# Fitting a nanobody to the helices of an XRE-family regulator

How does a binder cover a surface where oily side chains sit beside arginines? Nonpolar groups favor being buried, while an arginine that loses its water needs a charged or polar partner in return. This site, on a Cohaesibacter transcriptional regulator with an XRE-family helix-turn-helix domain, posed both problems within a few helical turns.

Target sequence: MKKSPNEYDAYVGARVRMARSIAGISQEKLGEHLDITFQQIQKYEKGSNRISASKLVEISHALNKPISWFFEDIENNSKGDDGLETAFQSPLGSRLLRTFYQATNEQRKMIADLAATVVGGNQKQSAPAE

Starting nanobody: EVQLVESGGGLVQPGRSLTLSCAASGFTVSDYVSGWYRQAPGKQRELVAAILGGVTAYADSVKGRFTISRDNAKNSIYLQMNSLRPEDTALYYCAAILENDYPVSAYWGQGTQVTVSS

Modelled complex:
Amino acid sequence: MKKSPNEYDAYVGARVRMARSIAGISQEKLGEHLDITFQQIQKYEKGSNRISASKLVEISHALNKPISWFFEDIENNSKGDDGLETAFQSPLGSRLLRTFYQATNEQRKMIADLAATVVGGNQKQSAPAE
Amino acid sequence: EVQLVESGGGLVQPGRSLTLSCAASGFTVSDYVSGWYRQAPGKQRELVAAILGGVTAYADSVKGRFTISRDNAKNSIYLQMNSLRPEDTALYYCAAILENDYPVSAYWGQGTQVTVSS
Repeated sequence: MKKSPNEYDAYVGARVRMARSIAGISQEKLGEHLDITFQQIQKYEKGSNRISASKLVEISHALNKPISWFFEDIENNSKGDDGLETAFQSPLGSRLLRTFYQATNEQRKMIADLAATVVGGNQKQSAPAE
Repeated sequence: EVQLVESGGGLVQPGRSLTLSCAASGFTVSDYVSGWYRQAPGKQRELVAAILGGVTAYADSVKGRFTISRDNAKNSIYLQMNSLRPEDTALYYCAAILENDYPVSAYWGQGTQVTVSS
């Protein structure tokens, strides 16, 4: 059974891309160090292929980063591009979700309307698009 | 015509804060690993902070004091520098890394000076 990559795989892949770019080496050069193709490096970095633990150790050595570097802030940032789920897993987001779940239907409407008003107030504009 | 323009540098006292800005034009900065480098007199240019999507990285010497951020609508990146120290004195450059170039290269700004002294 083949498991699909998840948001943690995408985060670790983005950390690999970050470290590689900072080190100034190409995907082809990293692939040469690891005896794999640059296409496989691309898939790792996009999170479309899962990186095994042993491969991540090899990557950490090639990029001169401790293995823990690839997991820094993973619980806070692994869902950055999927903002809705990430927002609700934060302390403030979790509190809002619990409050909404416990609210009556009328309270839920008021909460949703207030949230829309606050967000709209931050971004109100009447200027034409350029 | 690709351009990165830094601003926000200046002279500040130790312990104070400063925010650097970098406005990018001619390309979408969020498509690249982007960030801040610095170079003190007589030293090599070093990474300060980098950002790609929700992923950030910092030099050990600035962790906990500096925060990099991005505003995609303004095609800009920022560096919030808190608790500044004299050793943070340097010319600060905005950069976007061209990972697909061979050899890997970067777009660089012209730099903004940060001086931390009594």

All structures and outcomes here were computed, with nothing measured at the bench. Each mutant was made from the running best and compared with it. Numbering runs sequentially along each chain, without an antibody scheme, and CDR1 to CDR3 are the nanobody's variable loops.

## Ala106 to Phe

Changing Ala106 to Phe in CDR3 improved predicted binding, and the mutant became the running best. Alanine had made no lasting contact, whereas the ring lay against target Ile22 and Gly24, where a helix gives way to a loop. The longer reach probably covered exposed nonpolar surface. The gain came even though binder Glu99 lost its salt bridge to target Arg20.

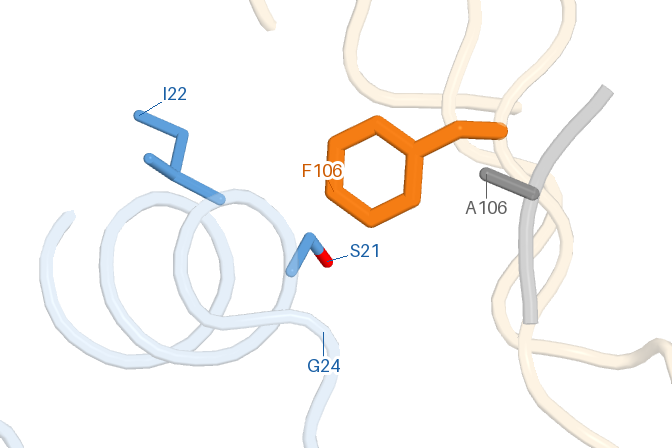
Ala106 to Phe, with the old side chain in gray, the new one in orange, and target Ser21, Ile22 and Gly24 in blue. Dashes in these pictures mark polar contacts in a single prediction; the discussion ignores those that don't recur across predictions.

## Asp101 to Pro

Asp101 to Pro, also in CDR3, was predicted to be advantageous and was carried forward. The aspartate had no consistent partner, and proline only grazed target Ser26, but binder Glu99 regained its salt bridge to target Arg20. Proline restricts the backbone, so it may have helped by shaping the loop.

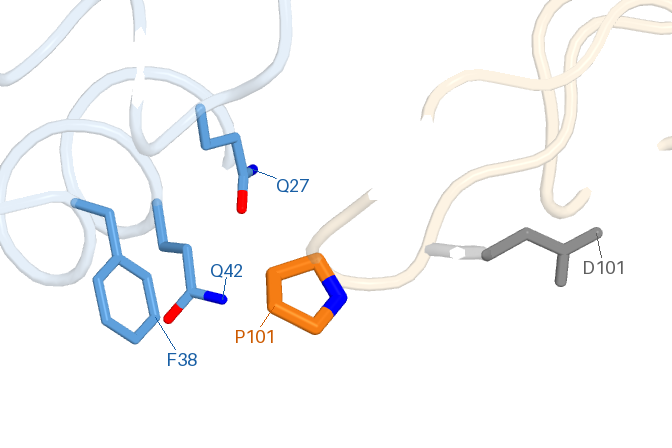
Asp101 to Pro near target Gln27, Phe38 and Gln42, with the old binder overlaid on the new pose.

## Asp31 to Arg and Ala57 to Pro

Combining Asp31 to Arg in CDR1 with Ala57 to Pro in CDR2 sent computed binding sharply down, and both were dropped. Asp31 had hydrogen-bonded through its backbone to target Arg17, while Ala57 had brushed target Arg15, Met18 and Trp69. The mutant could not be placed reliably. Charge repulsion from the new arginine or backbone strain from proline could be responsible, but neither substitution was tested alone.

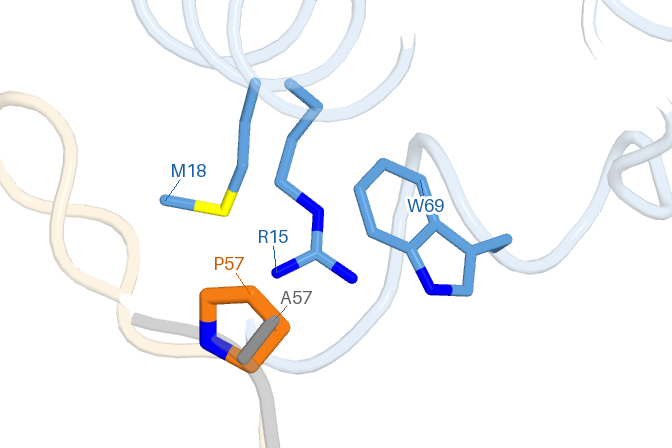
Ala57 to Pro, superimposed on the earlier pose beside target Arg15, Met18 and Trp69.

## Ile97 to Val

Shortening Ile97 to Val in CDR3 left predicted binding unchanged, so isoleucine stayed. It had rested against target Ser21 and Ile22, whereas valine reached only the serine. Elsewhere, binder Asn100 gained a hydrogen bond to target Gln27. Either the lost contact mattered little or the new bond offset it.

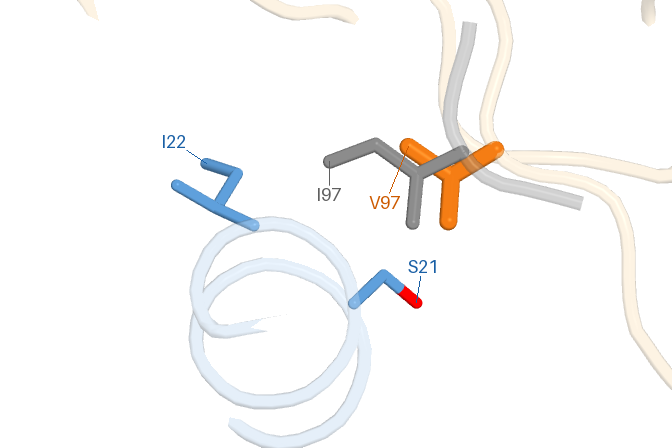
Ile97 to Val beside target Ser21 and Ile22.

## Phe106 to Arg

Phe106 to Arg in CDR3 was predicted to be tolerated, and the running best kept phenylalanine. The ring's contacts with target Ile22 and Gly24 gave way to a hydrogen bond to the Ile22 backbone. Helix ends often expose carbonyl oxygens, which may explain how a long hydrogen-bond donor could stand in for a ring.

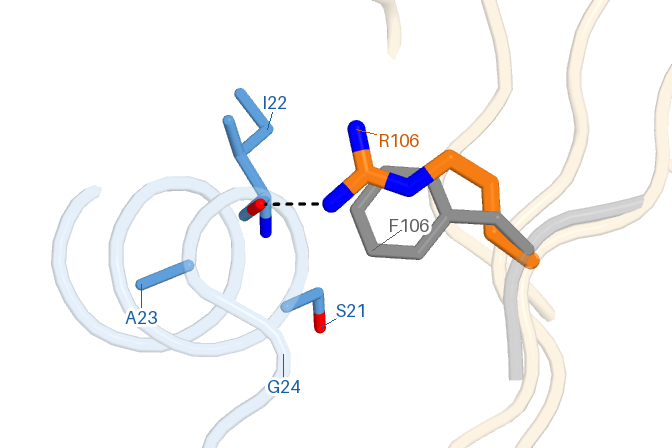
Phe106 to Arg near target Ser21, Ile22, Ala23 and Gly24, with the old binder overlaid on the new pose.

## Val33 to Trp

With Val33 changed to Trp in CDR1, the nanobody was expected to be a far weaker binder, and the mutant was discarded. Valine had nestled against target Met18 and Ser21, near the middle of the interface. No trustworthy pose emerged with tryptophan. Most likely its bulky indole could not fit where the nanobody approached the helix so closely.

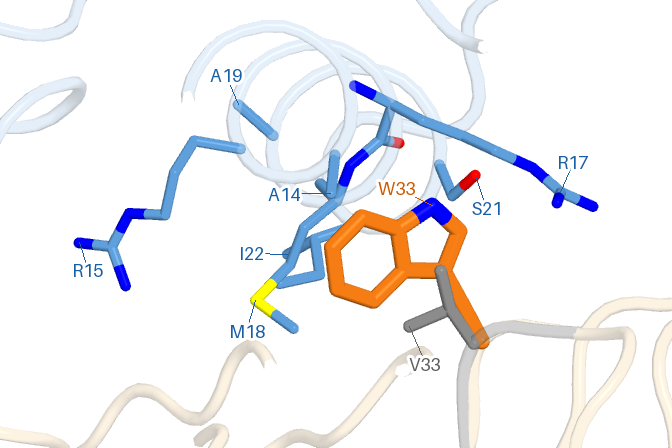
Val33 to Trp, superimposed on the earlier pose among target residues including Arg17, Met18, Ser21 and Ile22.

## Val29 to Gln and Tyr32 to Asp

The CDR1 pair Val29 to Gln and Tyr32 to Asp was expected to help, and both entered the running best. Position 29 had no lasting target contact before or after. Tyr32 had only skimmed target Arg17, while Asp32 formed a salt bridge with it. Charge pairing is a plausible explanation, although the gain cannot be assigned to either substitution alone.

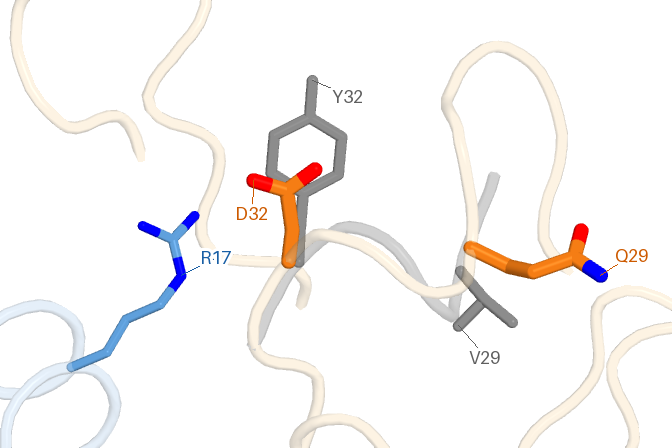
Tyr32 to Asp and Val29 to Gln with target Arg17, the old binder overlaid on the new pose.

## Gly54 to Arg

Computed binding held steady when Gly54 was changed to Arg in CDR2, and glycine was retained. It had lightly touched target Asn77 and Asp82. Arginine hydrogen-bonded to the backbone of target Gly80 and lay along Asp81 and Asp82. A positive side chain suits that acidic stretch, but the cost of immobilizing flexible partners may have cancelled the benefit.

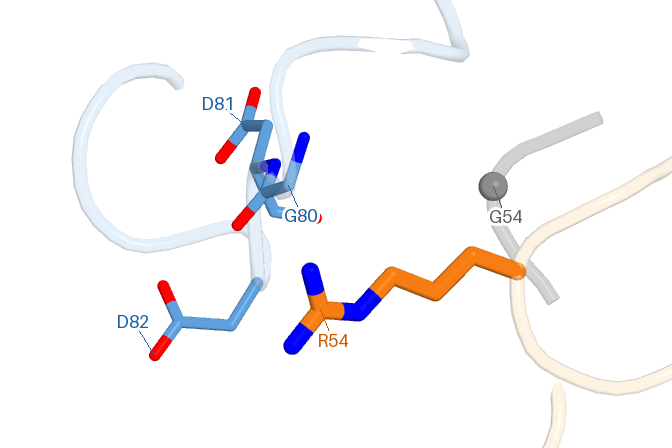
Gly54 to Arg beside target Gly80, Asp81 and Asp82.

## Pro103 to Thr

Computed binding went up with Pro103 to Thr in CDR3, making this the running best. Proline had no persistent contact, and threonine merely grazed target Ser26. The larger change was at binder Pro101, which gained backbone-to-backbone hydrogen bonds with target Gln27 and Glu28 and settled against Phe38. Releasing the constraint at position 103 probably let the loop seat more closely.

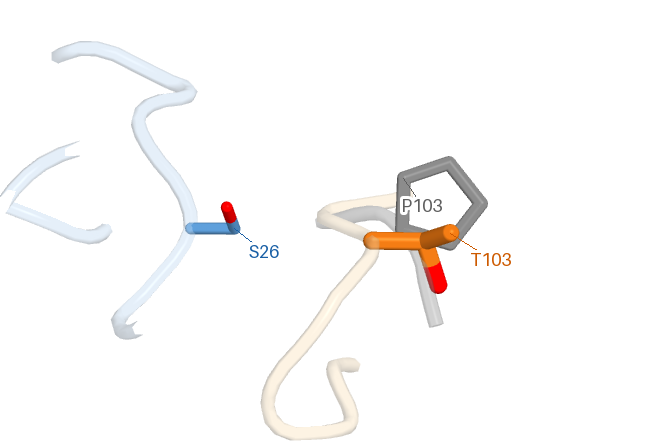
Pro103 to Thr beside target Ser26.

## Tyr102 to Gln

Tyr102 to Gln in CDR3 made no appreciable difference to predicted binding and was not kept. Tyrosine had leaned on target Glu28 and Phe38, while glutamine only brushed those residues and Ser26. The ring's contacts apparently contributed little.

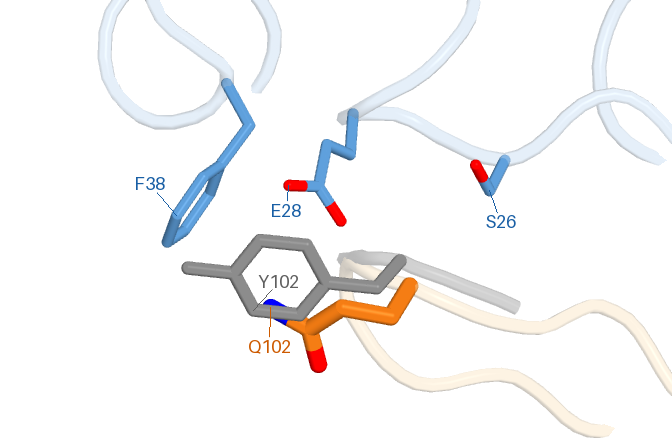
Tyr102 to Gln near target Ser26, Glu28 and Phe38.

## Val55 to Ile

In CDR2, Val55 to Ile was expected to neither help nor hurt, so valine remained. It had contacted target Tyr11, Ala14 and Arg15. Isoleucine traded Ala14 for target Met18, which binder Leu52 now reached too. The extra carbon seems to have rearranged the nonpolar contacts without improving the fit.

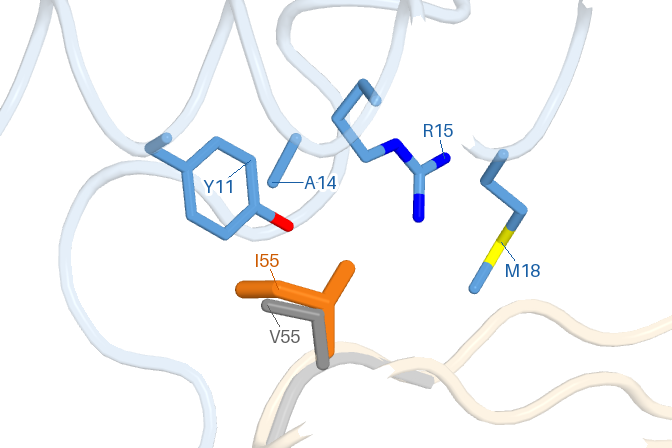
Val55 to Ile near target Tyr11, Ala14, Arg15 and Met18, with the old binder overlaid on the new pose.

## Tyr102 to Asn

Predicted binding was unchanged by Tyr102 to Asn, and the running best stayed as it was. The shorter CDR3 side chain kept tyrosine's contact with target Glu28 but lost Phe38. As with glutamine, this suggested that an aromatic ring was optional here.

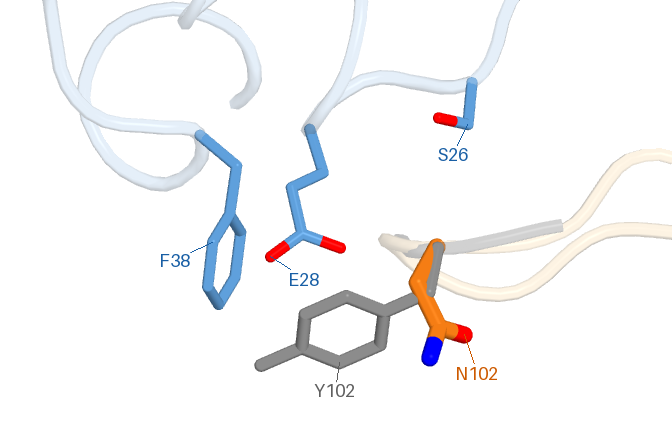
Tyr102 to Asn near target Ser26, Glu28 and Phe38.

## Ala57 to Asp

Ala57 to Asp in CDR2 was predicted to be tolerated but was not adopted. Where alanine had made only glancing contacts, aspartate formed a salt bridge with target Arg15 and both touched and hydrogen-bonded to Trp69. It also came close to target Glu72. That repulsion, with the cost of stripping water from a carboxylate, may have balanced the new attractions.

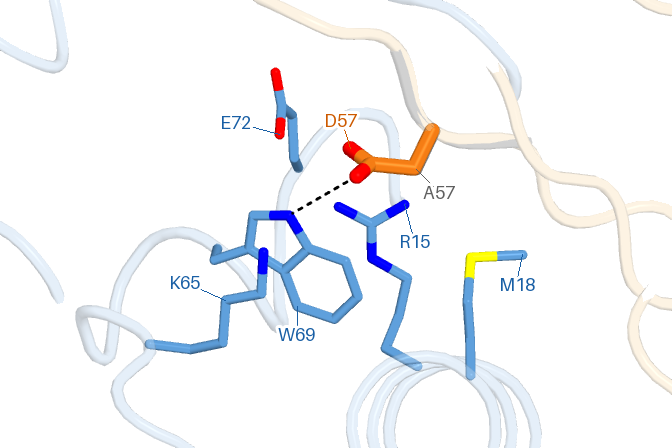
Ala57 to Asp near target Arg15, Met18, Lys65, Trp69 and Glu72, with the old binder overlaid on the new pose.

## Ile97 to Leu

Switching Ile97 to Leu in CDR3 left computed binding level, and isoleucine was kept. Both isomers sat against target Ser21 and Ile22, suggesting that the branching pattern mattered little. Binder Val104 shifted from target Ile25 and Ser26 toward Ser21 at no evident cost.

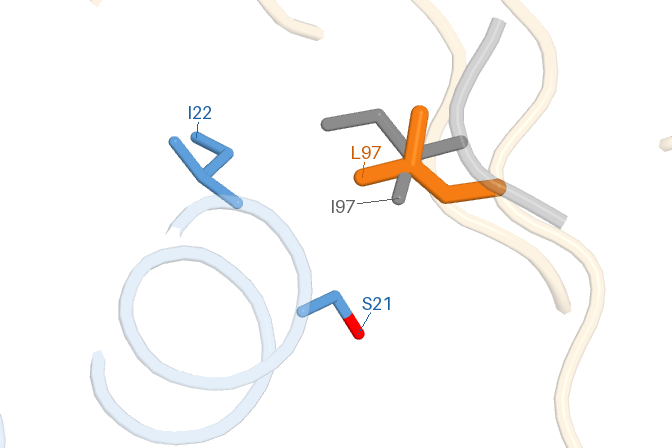
Ile97 to Leu beside target Ser21 and Ile22.

## Asp32 to Tyr and Phe106 to Asp

Together, Asp32 to Tyr in CDR1 and Phe106 to Asp in CDR3 left predicted binding about the same, and neither was carried forward. By this stage Asp32 only skimmed target Arg17, as did the restored tyrosine. Asp106 made no lasting contact, so target Ile22 lost the ring, and it also lost binder Leu47.

Meanwhile, binder Asp31 gained a salt bridge to target Arg17, which may have compensated. The contacts do not fully explain why residues from earlier improvements could be given up so cheaply.

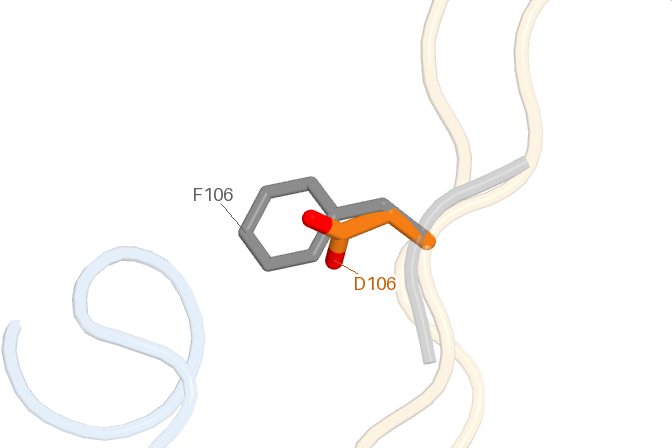
Phe106 to Asp, with the old binder overlaid on the new pose and no target residue near enough to draw.

## Val55 to Leu

Val55 to Leu in CDR2 gave a mutant expected to bind about as well as the running best, which kept valine. Leucine preserved the contacts with target Tyr11, Ala14 and Arg15 and added Met18. Binder Leu52 moved from target Ala14 to Met18, and binder Asp60 approached the like-charged target Glu72. This patch appeared to accept several branched aliphatic shapes about equally.

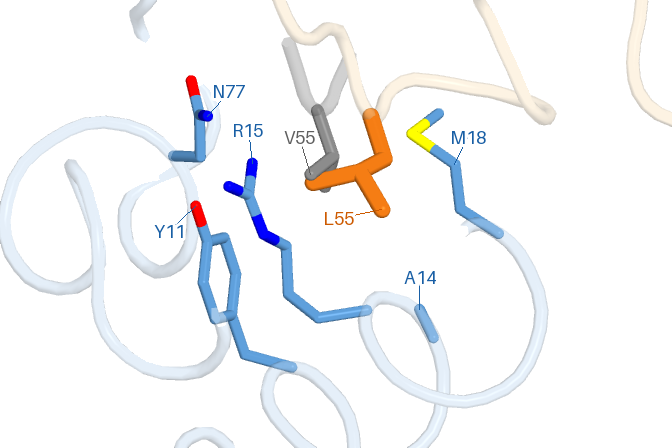
Val55 to Leu among target Tyr11, Ala14, Arg15, Met18 and Asn77.

## Leu52 to Lys and Glu99 to Asn

Pairing Leu52 to Lys in CDR2 with Glu99 to Asn in CDR3 was predicted to be severely damaging, and the mutant was rejected. Leu52 had lain against target Ala14 and Arg17. Glu99 had formed salt bridges with target Arg17 and Arg20 and a hydrogen bond to Ser21. The mutant had no dependable pose. Adding a positive charge while removing a negative one probably suited these arginines poorly, though each substitution's share is unknown.

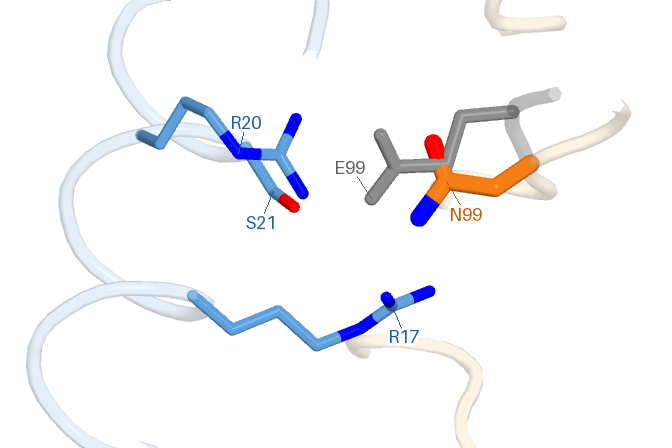
Glu99 to Asn, superimposed on the earlier pose beside target Arg17, Arg20 and Ser21.

## Ile97 to His

Ile97 to His in CDR3 was predicted to be neutral and was not taken up. Histidine kept the contact with target Ile22 and hydrogen-bonded to Ser21, which isoleucine had simply rested against. Binder Val104 lost target Ile25 and Ser26, and binder Phe106 lost target Ile22, so a polar gain may have offset looser packing nearby.

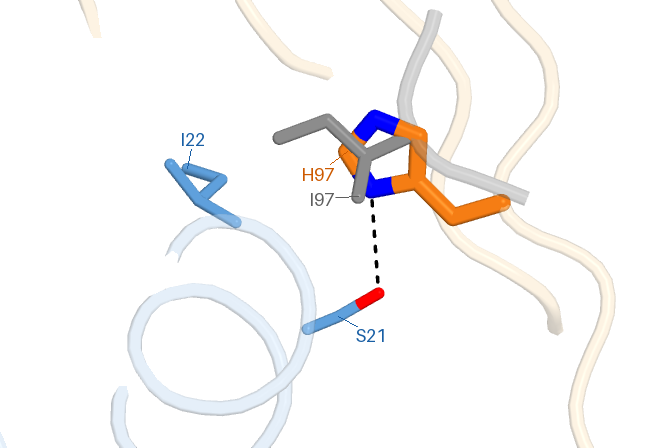
Ile97 to His beside target Ser21 and Ile22.

## The resulting nanobody

The overall best design combined Ala106 to Phe, Asp101 to Pro, Val29 to Gln, Tyr32 to Asp and Pro103 to Thr. It was expected to be a far stronger binder than the start, and its interface was modelled with confidence.

Final sequence: EVQLVESGGGLVQPGRSLTLSCAASGFTQSDDVSGWYRQAPGKQRELVAAILGGVTAYADSVKGRFTISRDNAKNSIYLQMNSLRPEDTALYYCAAILENPYTVSFYWGQGTQVTVSS

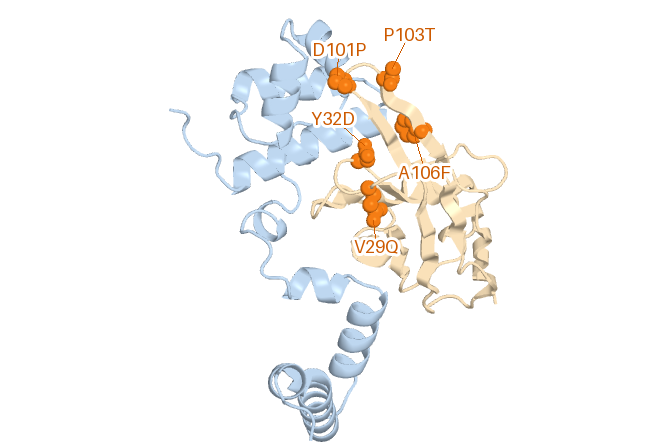
The final complex, with the target in pale blue, the binder in pale orange and side chains that differ from the start as orange spheres.

## What this target wants from a binder

The predictions favored compact nonpolar side chains along the target helix from Tyr11 to Ile22, supplied by binder Val33, Leu47, Ala50, Leu52, Val55 and Ile97. There was some latitude: position 55 also accepted Ile or Leu, and position 97 accepted Val, Leu or His.

The favored design also gave the arginines polar partners. Binder Glu99 paired its acid with target Arg17 and Arg20, while the backbones of binder Asp31 and Thr56 met target Arg17 and Arg15, respectively. In the framework, binder Lys63 paired with target Glu72.

In CDR3, the predictions favored Pro101 with Thr103, which brought the loop backbone against target Gln27 and Glu28. Position 102 tolerated smaller amides. At position 106, Phe was preferred to Ala, but Arg served equally, as did Asp alongside Tyr32.

The predictions argued against a bulky residue at binder position 33, against Arg31 combined with Pro57, and against Lys52 combined with Asn99. Both pairs added positive charge and removed an acid near target Arg17, so the cautious reading is to keep that part of the binder acidic and the contacts beside it compact and nonpolar.